# Exploring a minibinder against a tail assembly chaperone

The target was the tail assembly chaperone from the Rhizobium/Agrobacterium group.

Target sequence: MAFKLSSELTFKWPVKVLEPDQGTPGKLIEREFTAHFAIINPAEAKEVDNQRVALFEQIKPDMSTKDLADVQALIDAHDFSSISQVLRGWHGIVDDDDKPIPFNSETLKMVYAHDRVKNALRRAYKEAISEDKARLGNSK

Starting binder sequence: SEEEKERILERYERVFERFMEVYGPGHKTAAKNYKKLVKAFKRGEPFAKAALDAFVERLLETLDA

Predicted structure:
């Protein structure tokens, strides 16, 4: 007999999106919306990372452009599946008329297709599961 | 240019070293493939730069919080 839990617990986390500054060529500005993430199981998060490394280990020097694109698609599909498992909602994403875009499977796919939002969601997800955000810098 | 290649490789090696510090014990295949990609890039093989760039970007994404 399964133990029933009440409603799923979620928490709010800022998602910071880098966009070109339309007034200053070559400059980026930061926009923000709020993601609602489910409570993250650390062991499952580590397994997701291990599965991801196993995918990009397939990148080899003798790959054609098509072979590389195929592997990249597998990694992208894994990443979308991973974020879909933990993302429960958002606040502060609007359309061209400043109307809120509702959260559902169709809008998630649409929003995730924008590379800057995709990258921001991945960073936010990794931040939310990190023990020490301040020590995990971007080394580019 | 050869100088540009060397600067790229210096930056990538720092990313790779950080990855190996965090994930290295469990991911020896990734280390071997990275070294093969670097050798192919140095030799100027077709597709090697694109593959190396993609690999290092994925390393950074894995490290990023």
């Amino acid at each position: 007999m399964a133990f029933k839990l009440s409603s799923e617990l979620t928490f709010k986390w800022p998602v910071k999106v880098l966009e070109p500054d339309q007034g200053t060529p070559g400059k980026l500005i930061e926009r923000e919306f709020t993601a609602h993430f489910a409570i993250i199981n650390p062991a499952e998060a580590k397994e997701v990372d291990n599965q991801r490394v196993a995918l990009f280990e397939q990148i080899k020097p003798d790959m054609s452009t098509k072979d590389l694109a195929d592997v990249q698609a597998l990694i992208d599909a894994h990443d979308f599946s991973s974020i879909s498992q933990v993302l429960r909602g958002w606040h502060g994403i609007v359309d061209d008329d400043d109307k809120p875009i509702p959260f559902n499977s169709e809008t998630l796919k649409m929003v995730y297709a924008h590379d800057r939002v995709k990258n921001a969601l991945r960073r936010a997800y990794k931040e939310a599961i990190s023990e020490d955000k301040a020590r995990l810098g971007n080394s580019k | 240019s050869e100088e540009e290649k060397e600067r790229i490789l210096e930056r990538y090696e720092r990313v790779f070293e950080r990855f190996m510090e965090v994930y290295g014990p469990g991911h020896k295949t990734a280390a071997k493939n990275y070294k093969k990609l670097v050798k192919a890039f140095k030799r100027g093989e077709p597709f090697a730069k694109a593959a190396l760039d993609a690999f290092v970007e994925r390393l950074l994404e894995t490290l990023d919080a």

Every structure and binding outcome described here came from computation, and none was measured experimentally.

## 1. Position 55

Changing F to L at position 55, in the binder's third helix, was predicted to strengthen binding. Leucine lay against target F56 and I59 just as phenylalanine had, while binder A30 lost a backbone hydrogen bond to target E57. The contacts did not explain the gain, though the smaller side chain may have fitted this hydrophobic patch more easily. This variant became the working design.

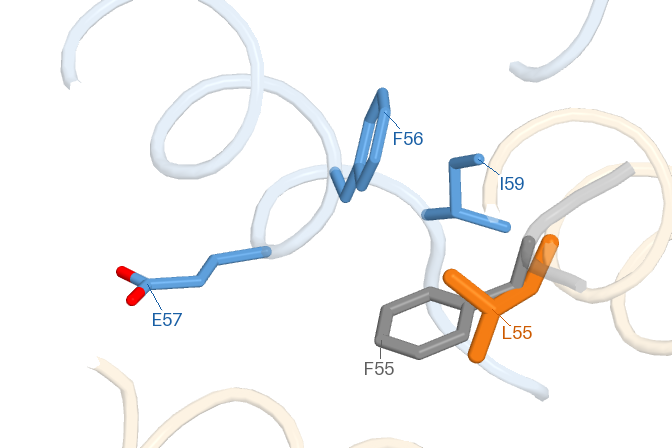
F to L at binder position 55 near target F56, E57 and I59, with the old side chain gray, the new one orange and target residues blue. Here and below, any dashes link polar atoms that lie close in one sampled model; the discussion ignores those that don't recur across predictions.

## 2. Position 58

With R to F at position 58, computed binding went down sharply. From the third helix, arginine had rested on target F56 and I75, hydrogen-bonded to Q72 and formed a salt bridge with D76, despite the positive charge of target R52 nearby. The variant could not be placed reliably. An aromatic ring presumably suited this partly polar site poorly, and arginine stayed.

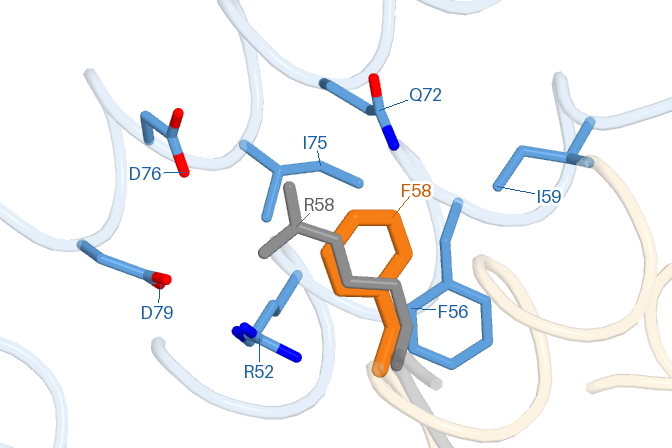
R to F at binder position 58, among target R52, F56, Q72, I75 and D76.

## 3. Positions 37, 54 and 64

Together, L to F at position 37, A to E at position 54 and D to Q at position 64 were computed to be strongly unfavorable. Binder L37, in the second helix, had contacted target K60 and P61. In the third helix, A54 had met target L68 and D64 had grazed target R123. No dependable complex emerged, so extra bulk at 37 and a charge beside target L68 were only possible causes.

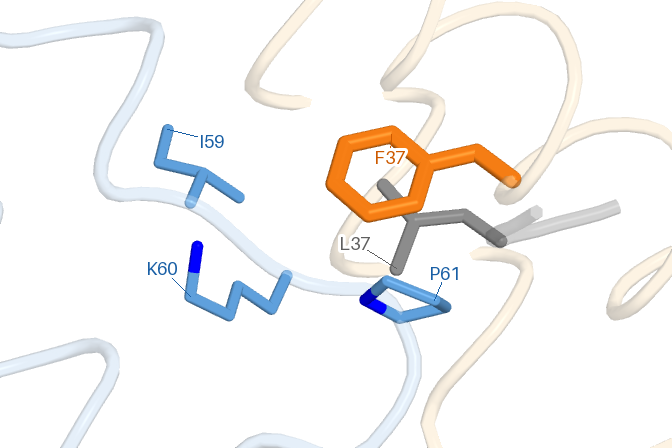
L to F at binder position 37, beside target I59, K60 and P61.

## 4. Position 58

The mutation R to Q at position 58 was predicted to weaken binding greatly, and it left the binder's placement uncertain. Glutamine can form hydrogen bonds, but it is neutral and shorter than arginine. In this background it may have provided too little grip across target F56, Q72, I75 and D76.

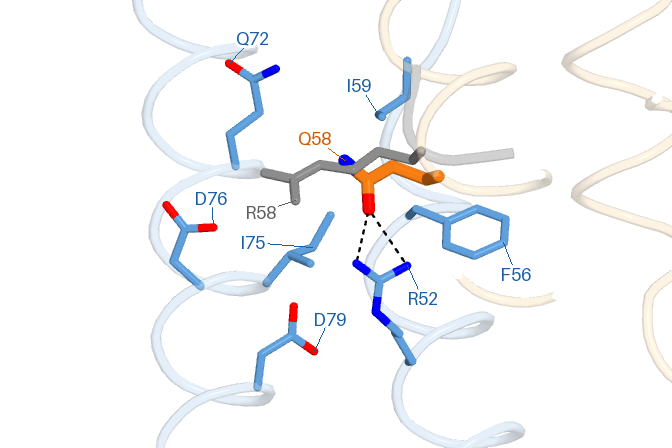
R to Q at binder position 58, with target R52, F56, Q72, I75 and D76.

## 5. Position 64

Computed binding went down with D to E at position 64, at the end of the third helix. Aspartate had only brushed target R123, and glutamate, with the same charge on a longer side chain, made no consistent target contact. So small a difference did not readily account for the decline. The working design kept D64.

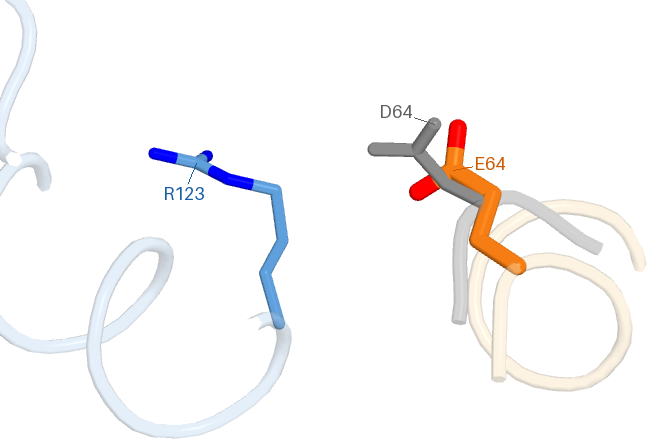
D to E at binder position 64, shown with target R123.

## 6. Position 33

In the second helix, N to W at position 33 was computed to be highly unfavorable. Asparagine had hydrogen-bonded to the target backbone at F56 and I59, where a helix gives way to a loop. The variant had no trustworthy binding geometry. A large indole probably could not reproduce the close approach of a small amide to the main chain.

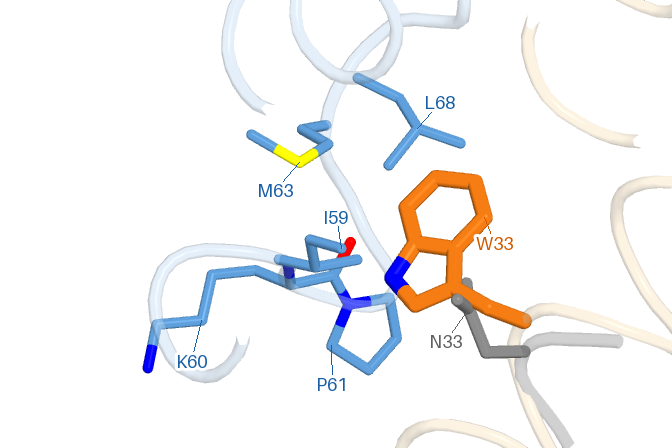
N to W at binder position 33, with the old binder laid onto the new pose near target I59, K60, P61, M63 and L68.

## 7. Positions 47, 54 and 55

This variant combined F to Y at position 47, A to K at position 54 and L to M at position 55, and computed binding fell steeply. Along the binder's third helix, F47 had touched target M63 and S64, A54 target L68, and L55 target F56 and I59. Added polarity may have disturbed this largely nonpolar face, but the new arrangement was uncertain and no mutation could be singled out.

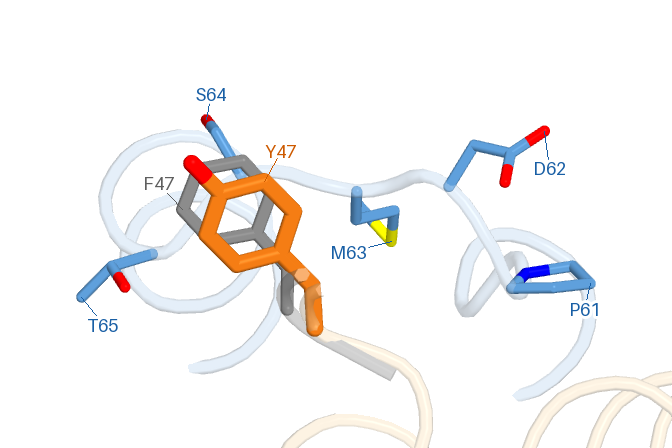
F to Y at binder position 47, alongside target P61, D62, M63, S64 and T65.

## 8. Positions 29, 40 and 64

Binding was predicted to weaken severely with T to Y at position 29, A to V at position 40 and D to W at position 64. Binder T29 had leaned on target E57, while A40 and D64 had made glancing contact with target P61 and R123, respectively. All three replacements were larger, but without a reliable model of the complex, crowding remained a guess.

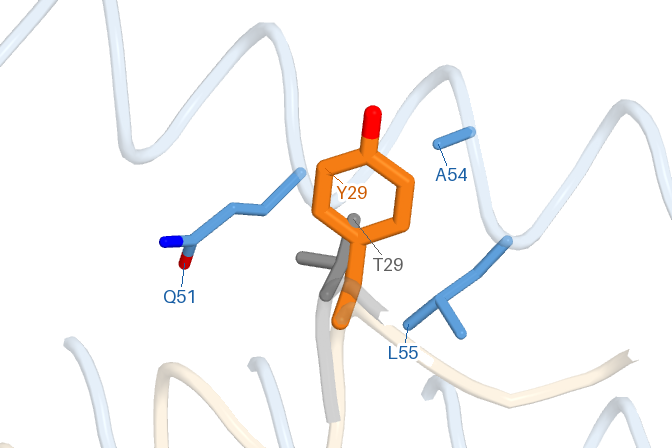
T to Y at binder position 29, with the old binder superimposed on the new pose near the target's Q51, A54 and L55.

## 9. Position 27

Computed binding was essentially unchanged by H to M at position 27, in the loop between the first two helices. Histidine had contacted target N50 and V53, and methionine kept only V53. The N50 contact therefore seemed to contribute little. The mutation was not carried forward.

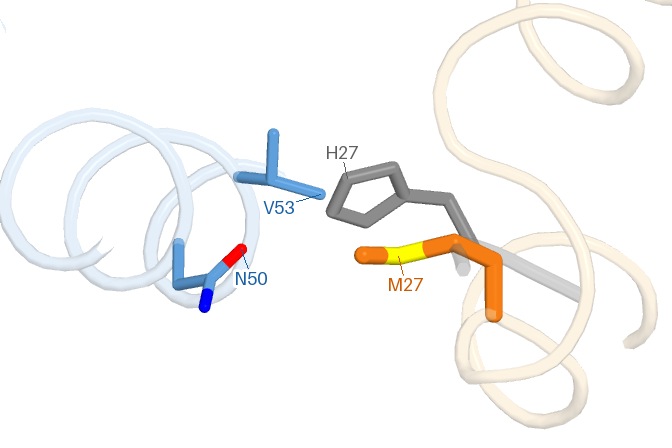
H to M at binder position 27, next to target N50 and V53.

## 10. Position 58

Substituting R to H at position 58 sent computed binding far down, with no well-defined docking. Histidine is short and mostly neutral. It probably could not match arginine's ability to lie along target F56 and I75 while presenting a polar tip to Q72 and D76.

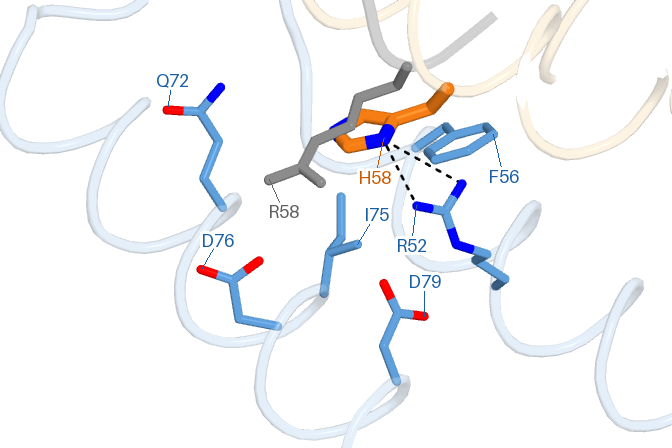
R to H at binder position 58, surrounded by target R52, F56, Q72, I75, D76 and D79.

## 11. Position 30

The change A to L at position 30, early in the second helix, was computed to be favorable. Alanine had scarcely reached target E57, whereas leucine settled against both F56 and E57. The longer nonpolar side chain likely filled spare room beside the target's aromatic ring. L30 joined L55 in the working design.

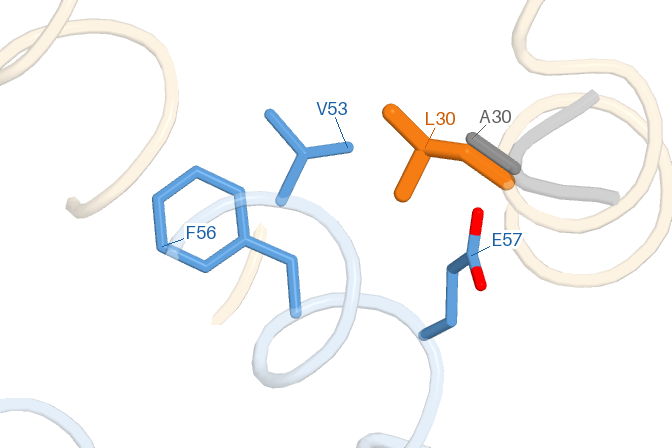
A to L at binder position 30, facing target V53, F56 and E57.

## 12. Positions 13, 47 and 65

With E to G at position 13, F to K at position 47 and A to Q at position 65, computed binding went up. Position 13, in the first helix, had no lasting target contact before or after. Position 47 shifted from target M63 to S64. At the binder's C terminus, alanine had touched target K126, while glutamine lay against R122 and R123 and hydrogen-bonded to R122.

Elsewhere, binder L30 traded target F56 for V53 and gained a backbone hydrogen bond to E57, and target P61 gained contact with binder A40 while losing K36. The new terminal amide plausibly helped, since it can accept a hydrogen bond from arginine, but its effect was not isolated. All three mutations entered the working design.

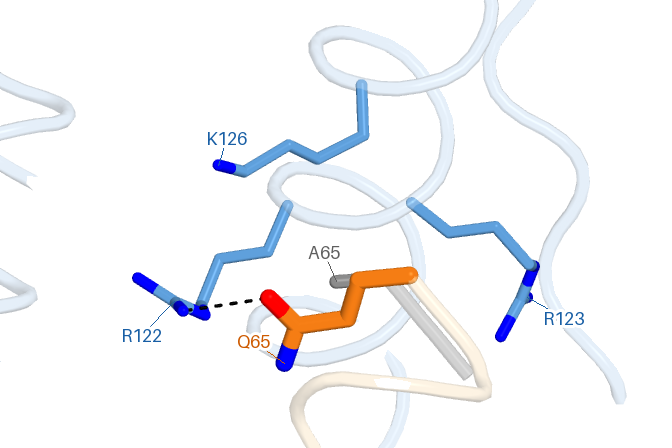
A to Q at binder position 65, near target R122, R123 and K126.

## 13. Positions 30, 37 and 54

Combining L to A at position 30, L to V at position 37 and A to E at position 54 was predicted to weaken binding greatly. Binder A30 only skimmed target V53 and E57, V37 kept target P61 but lost K60, and E54 put a carboxylate against hydrophobic target I59 and L68. Binder R58 also lost its polar links to target Q72 and D76.

New hydrogen bonds from binder Y23 and H27 to target D49 and N50 did not compensate. Thinner packing and a poorly placed charge may both have contributed.

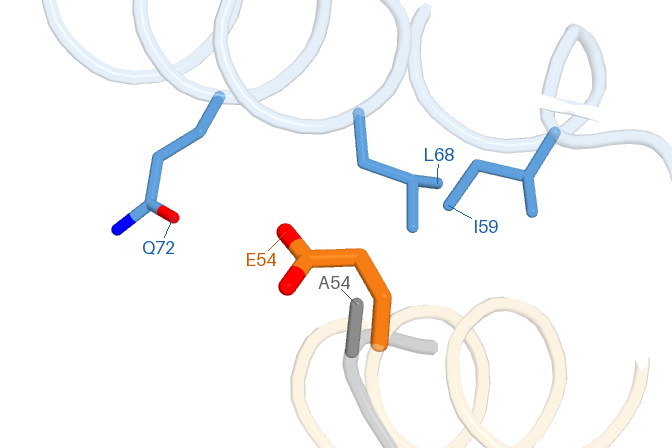
A to E at binder position 54, with target I59, L68 and Q72.

## 14. Positions 30, 37 and 40

Three second-helix mutations, L to F at position 30, L to Y at position 37 and A to G at position 40, were computed to be unfavorable. Binder F30 contacted target F56 and E57 but lacked the earlier backbone hydrogen bond. Y37 added hydrogen bonds to the target backbone at I59 and K60, and G40 gave up target P61.

Despite other new contacts, binder T29 and N33 lost their interactions with target E57, and binder L55 came away from target F56. The larger rings may have displaced the existing interface. The working design stood.

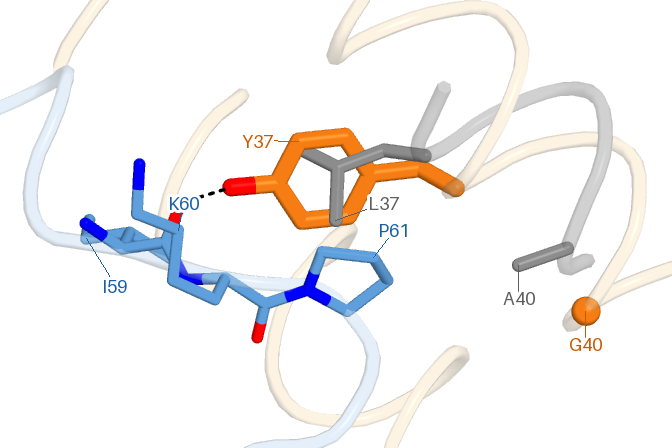
L to Y at binder position 37 and A to G at position 40, beside target I59, K60 and P61.

## 15. Positions 27, 29 and 62

Computed binding held about level with H to L at position 27, T to K at position 29 and T to M at position 62. Binder L27 had only slight contact with target V53, and K29 stayed against target E57 without forming a salt bridge. In the third helix, M62 exchanged threonine's hydrogen bond to target R52 for packing across D49, R52, V53 and F56. Gains and losses may have canceled, and none of the mutations was retained.

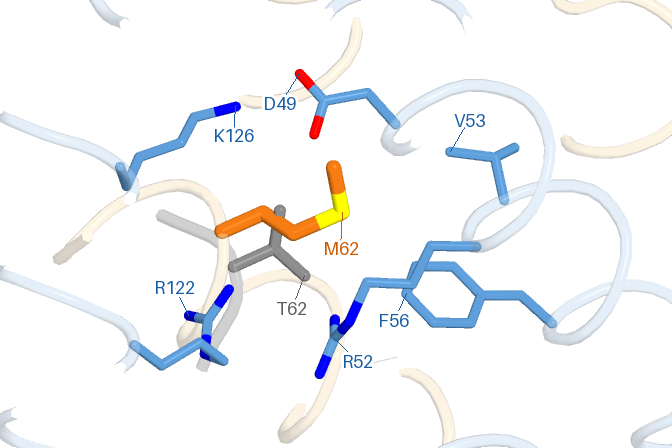
T to M at binder position 62, with target D49, R52, V53, F56, R122 and K126.

## 16. Positions 45, 54 and 58

The set of E to Q at position 45, A to F at position 54 and R to Q at position 58 was computed to be roughly neutral. Binder loop position 45 remained at the fringe of target P61. F54 extended beyond target L68 to I59, V71 and Q72. Q58 kept contact with target F56 and I75 and a hydrogen bond to Q72, but the salt bridge to D76 disappeared, as did that between binder E61 and target R52.

Glutamine alone had been very costly in variant 4. The broader packing of F54 may have compensated here, although the background had also changed. The variant was not adopted.

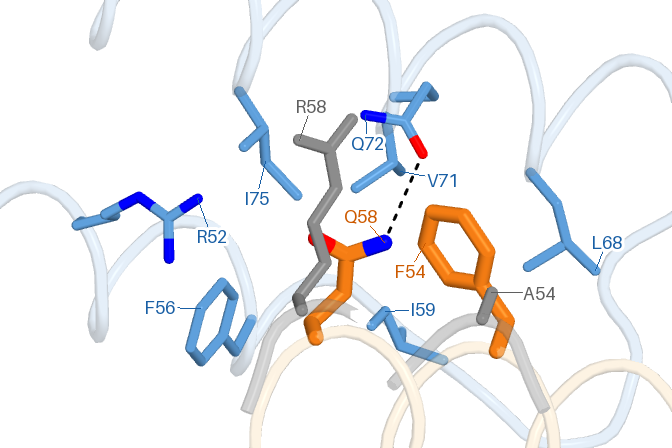
R to Q at binder position 58 and A to F at position 54, among target F56, I59, L68, V71, Q72 and I75.

## 17. Positions 45, 55 and 58

When E to M at position 45 and L to I at position 55 accompanied R to Q at position 58, computed binding dropped sharply. No credible pose remained. Binder E45 had been peripheral, but L55 and R58 had both pressed on target F56. Isoleucine branches closer to the backbone and may have fitted poorly, and Q58 again lacked a large neighbor at 54. These effects could not be separated.

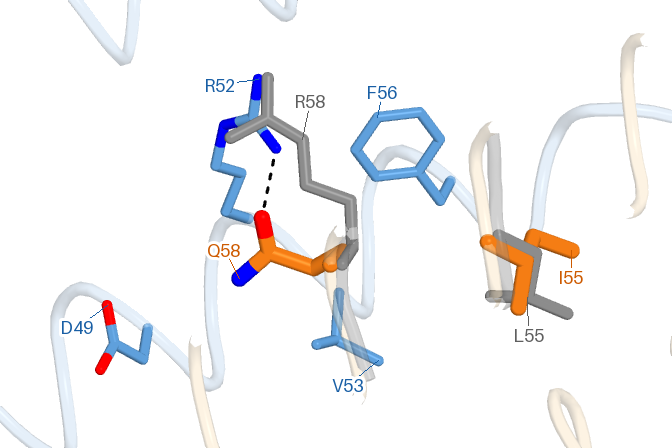
R to Q at binder position 58 and L to I at position 55, with the old binder overlaid on the new pose near target D49, R52, V53 and F56.

## 18. Position 54

On its own, A to F at position 54 left predicted binding about the same. The ring again added target I59, V71 and Q72 to alanine's contact with L68. Meanwhile, binder R58 moved away from target R52 and lost both its salt bridge to D76 and its hydrogen bond to the Q72 backbone. Extra packing appeared to come at the expense of neighboring polar contacts, and A54 was kept.

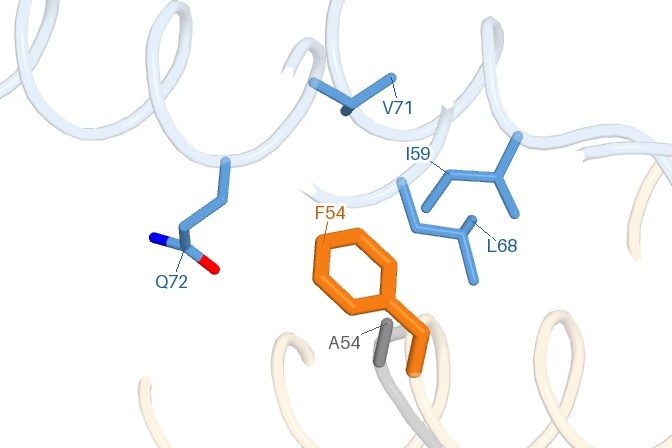
A to F at binder position 54, against target I59, L68, V71 and Q72.

## What the predictions favored

The best design was variant 12, predicted to bind far better than the start. It carried G13, L30, K47, L55 and Q65.

Final binder sequence: SEEEKERILERYGRVFERFMEVYGPGHKTLAKNYKKLVKAFKRGEPKAKAALDALVERLLETLDQ

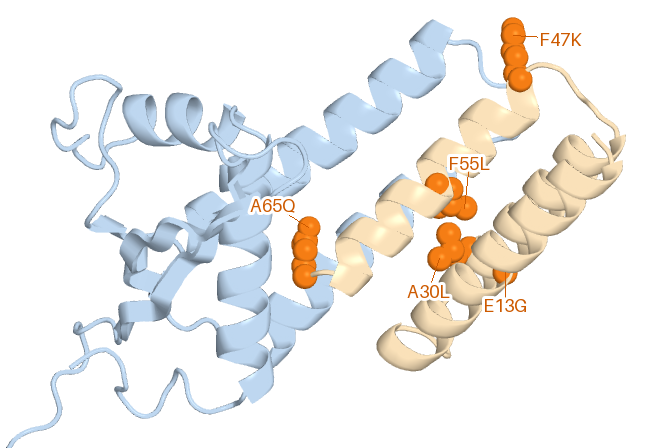
The whole final complex, with the target pale blue, the binder pale orange and side chains that differ from the start as orange spheres.

The predictions favored nonpolar coverage of target V53, F56 and I59, supplied by binder F19, L30, L55 and L59. Leucine at 30 and at 55 had the clearest support, since each helped as a single mutation. Along target E57 to P61, the preferred design kept a small backbone-binding amide at binder position 33, leucine at 37 and alanine at 40.

Binder position 58 favored arginine, with its hydrocarbon stem on target F56 and I75 and its polar tip at Q72 and D76. Glutamine was tolerated there only alongside Q45 and F54. Polar binder residues completed the edges, with E61 and T62 at target R52, K47 at target S64 and Q65 at target R122, although none was tested alone.

The predictions argued against rings at binder position 58, tryptophan at 33 and glutamate at 64. Charge at 54 and aromatic residues at 37 were also suspect, though seen only in combinations. Extra contact alone was not enough, and added bulk seemed most useful when it preserved the interactions around it.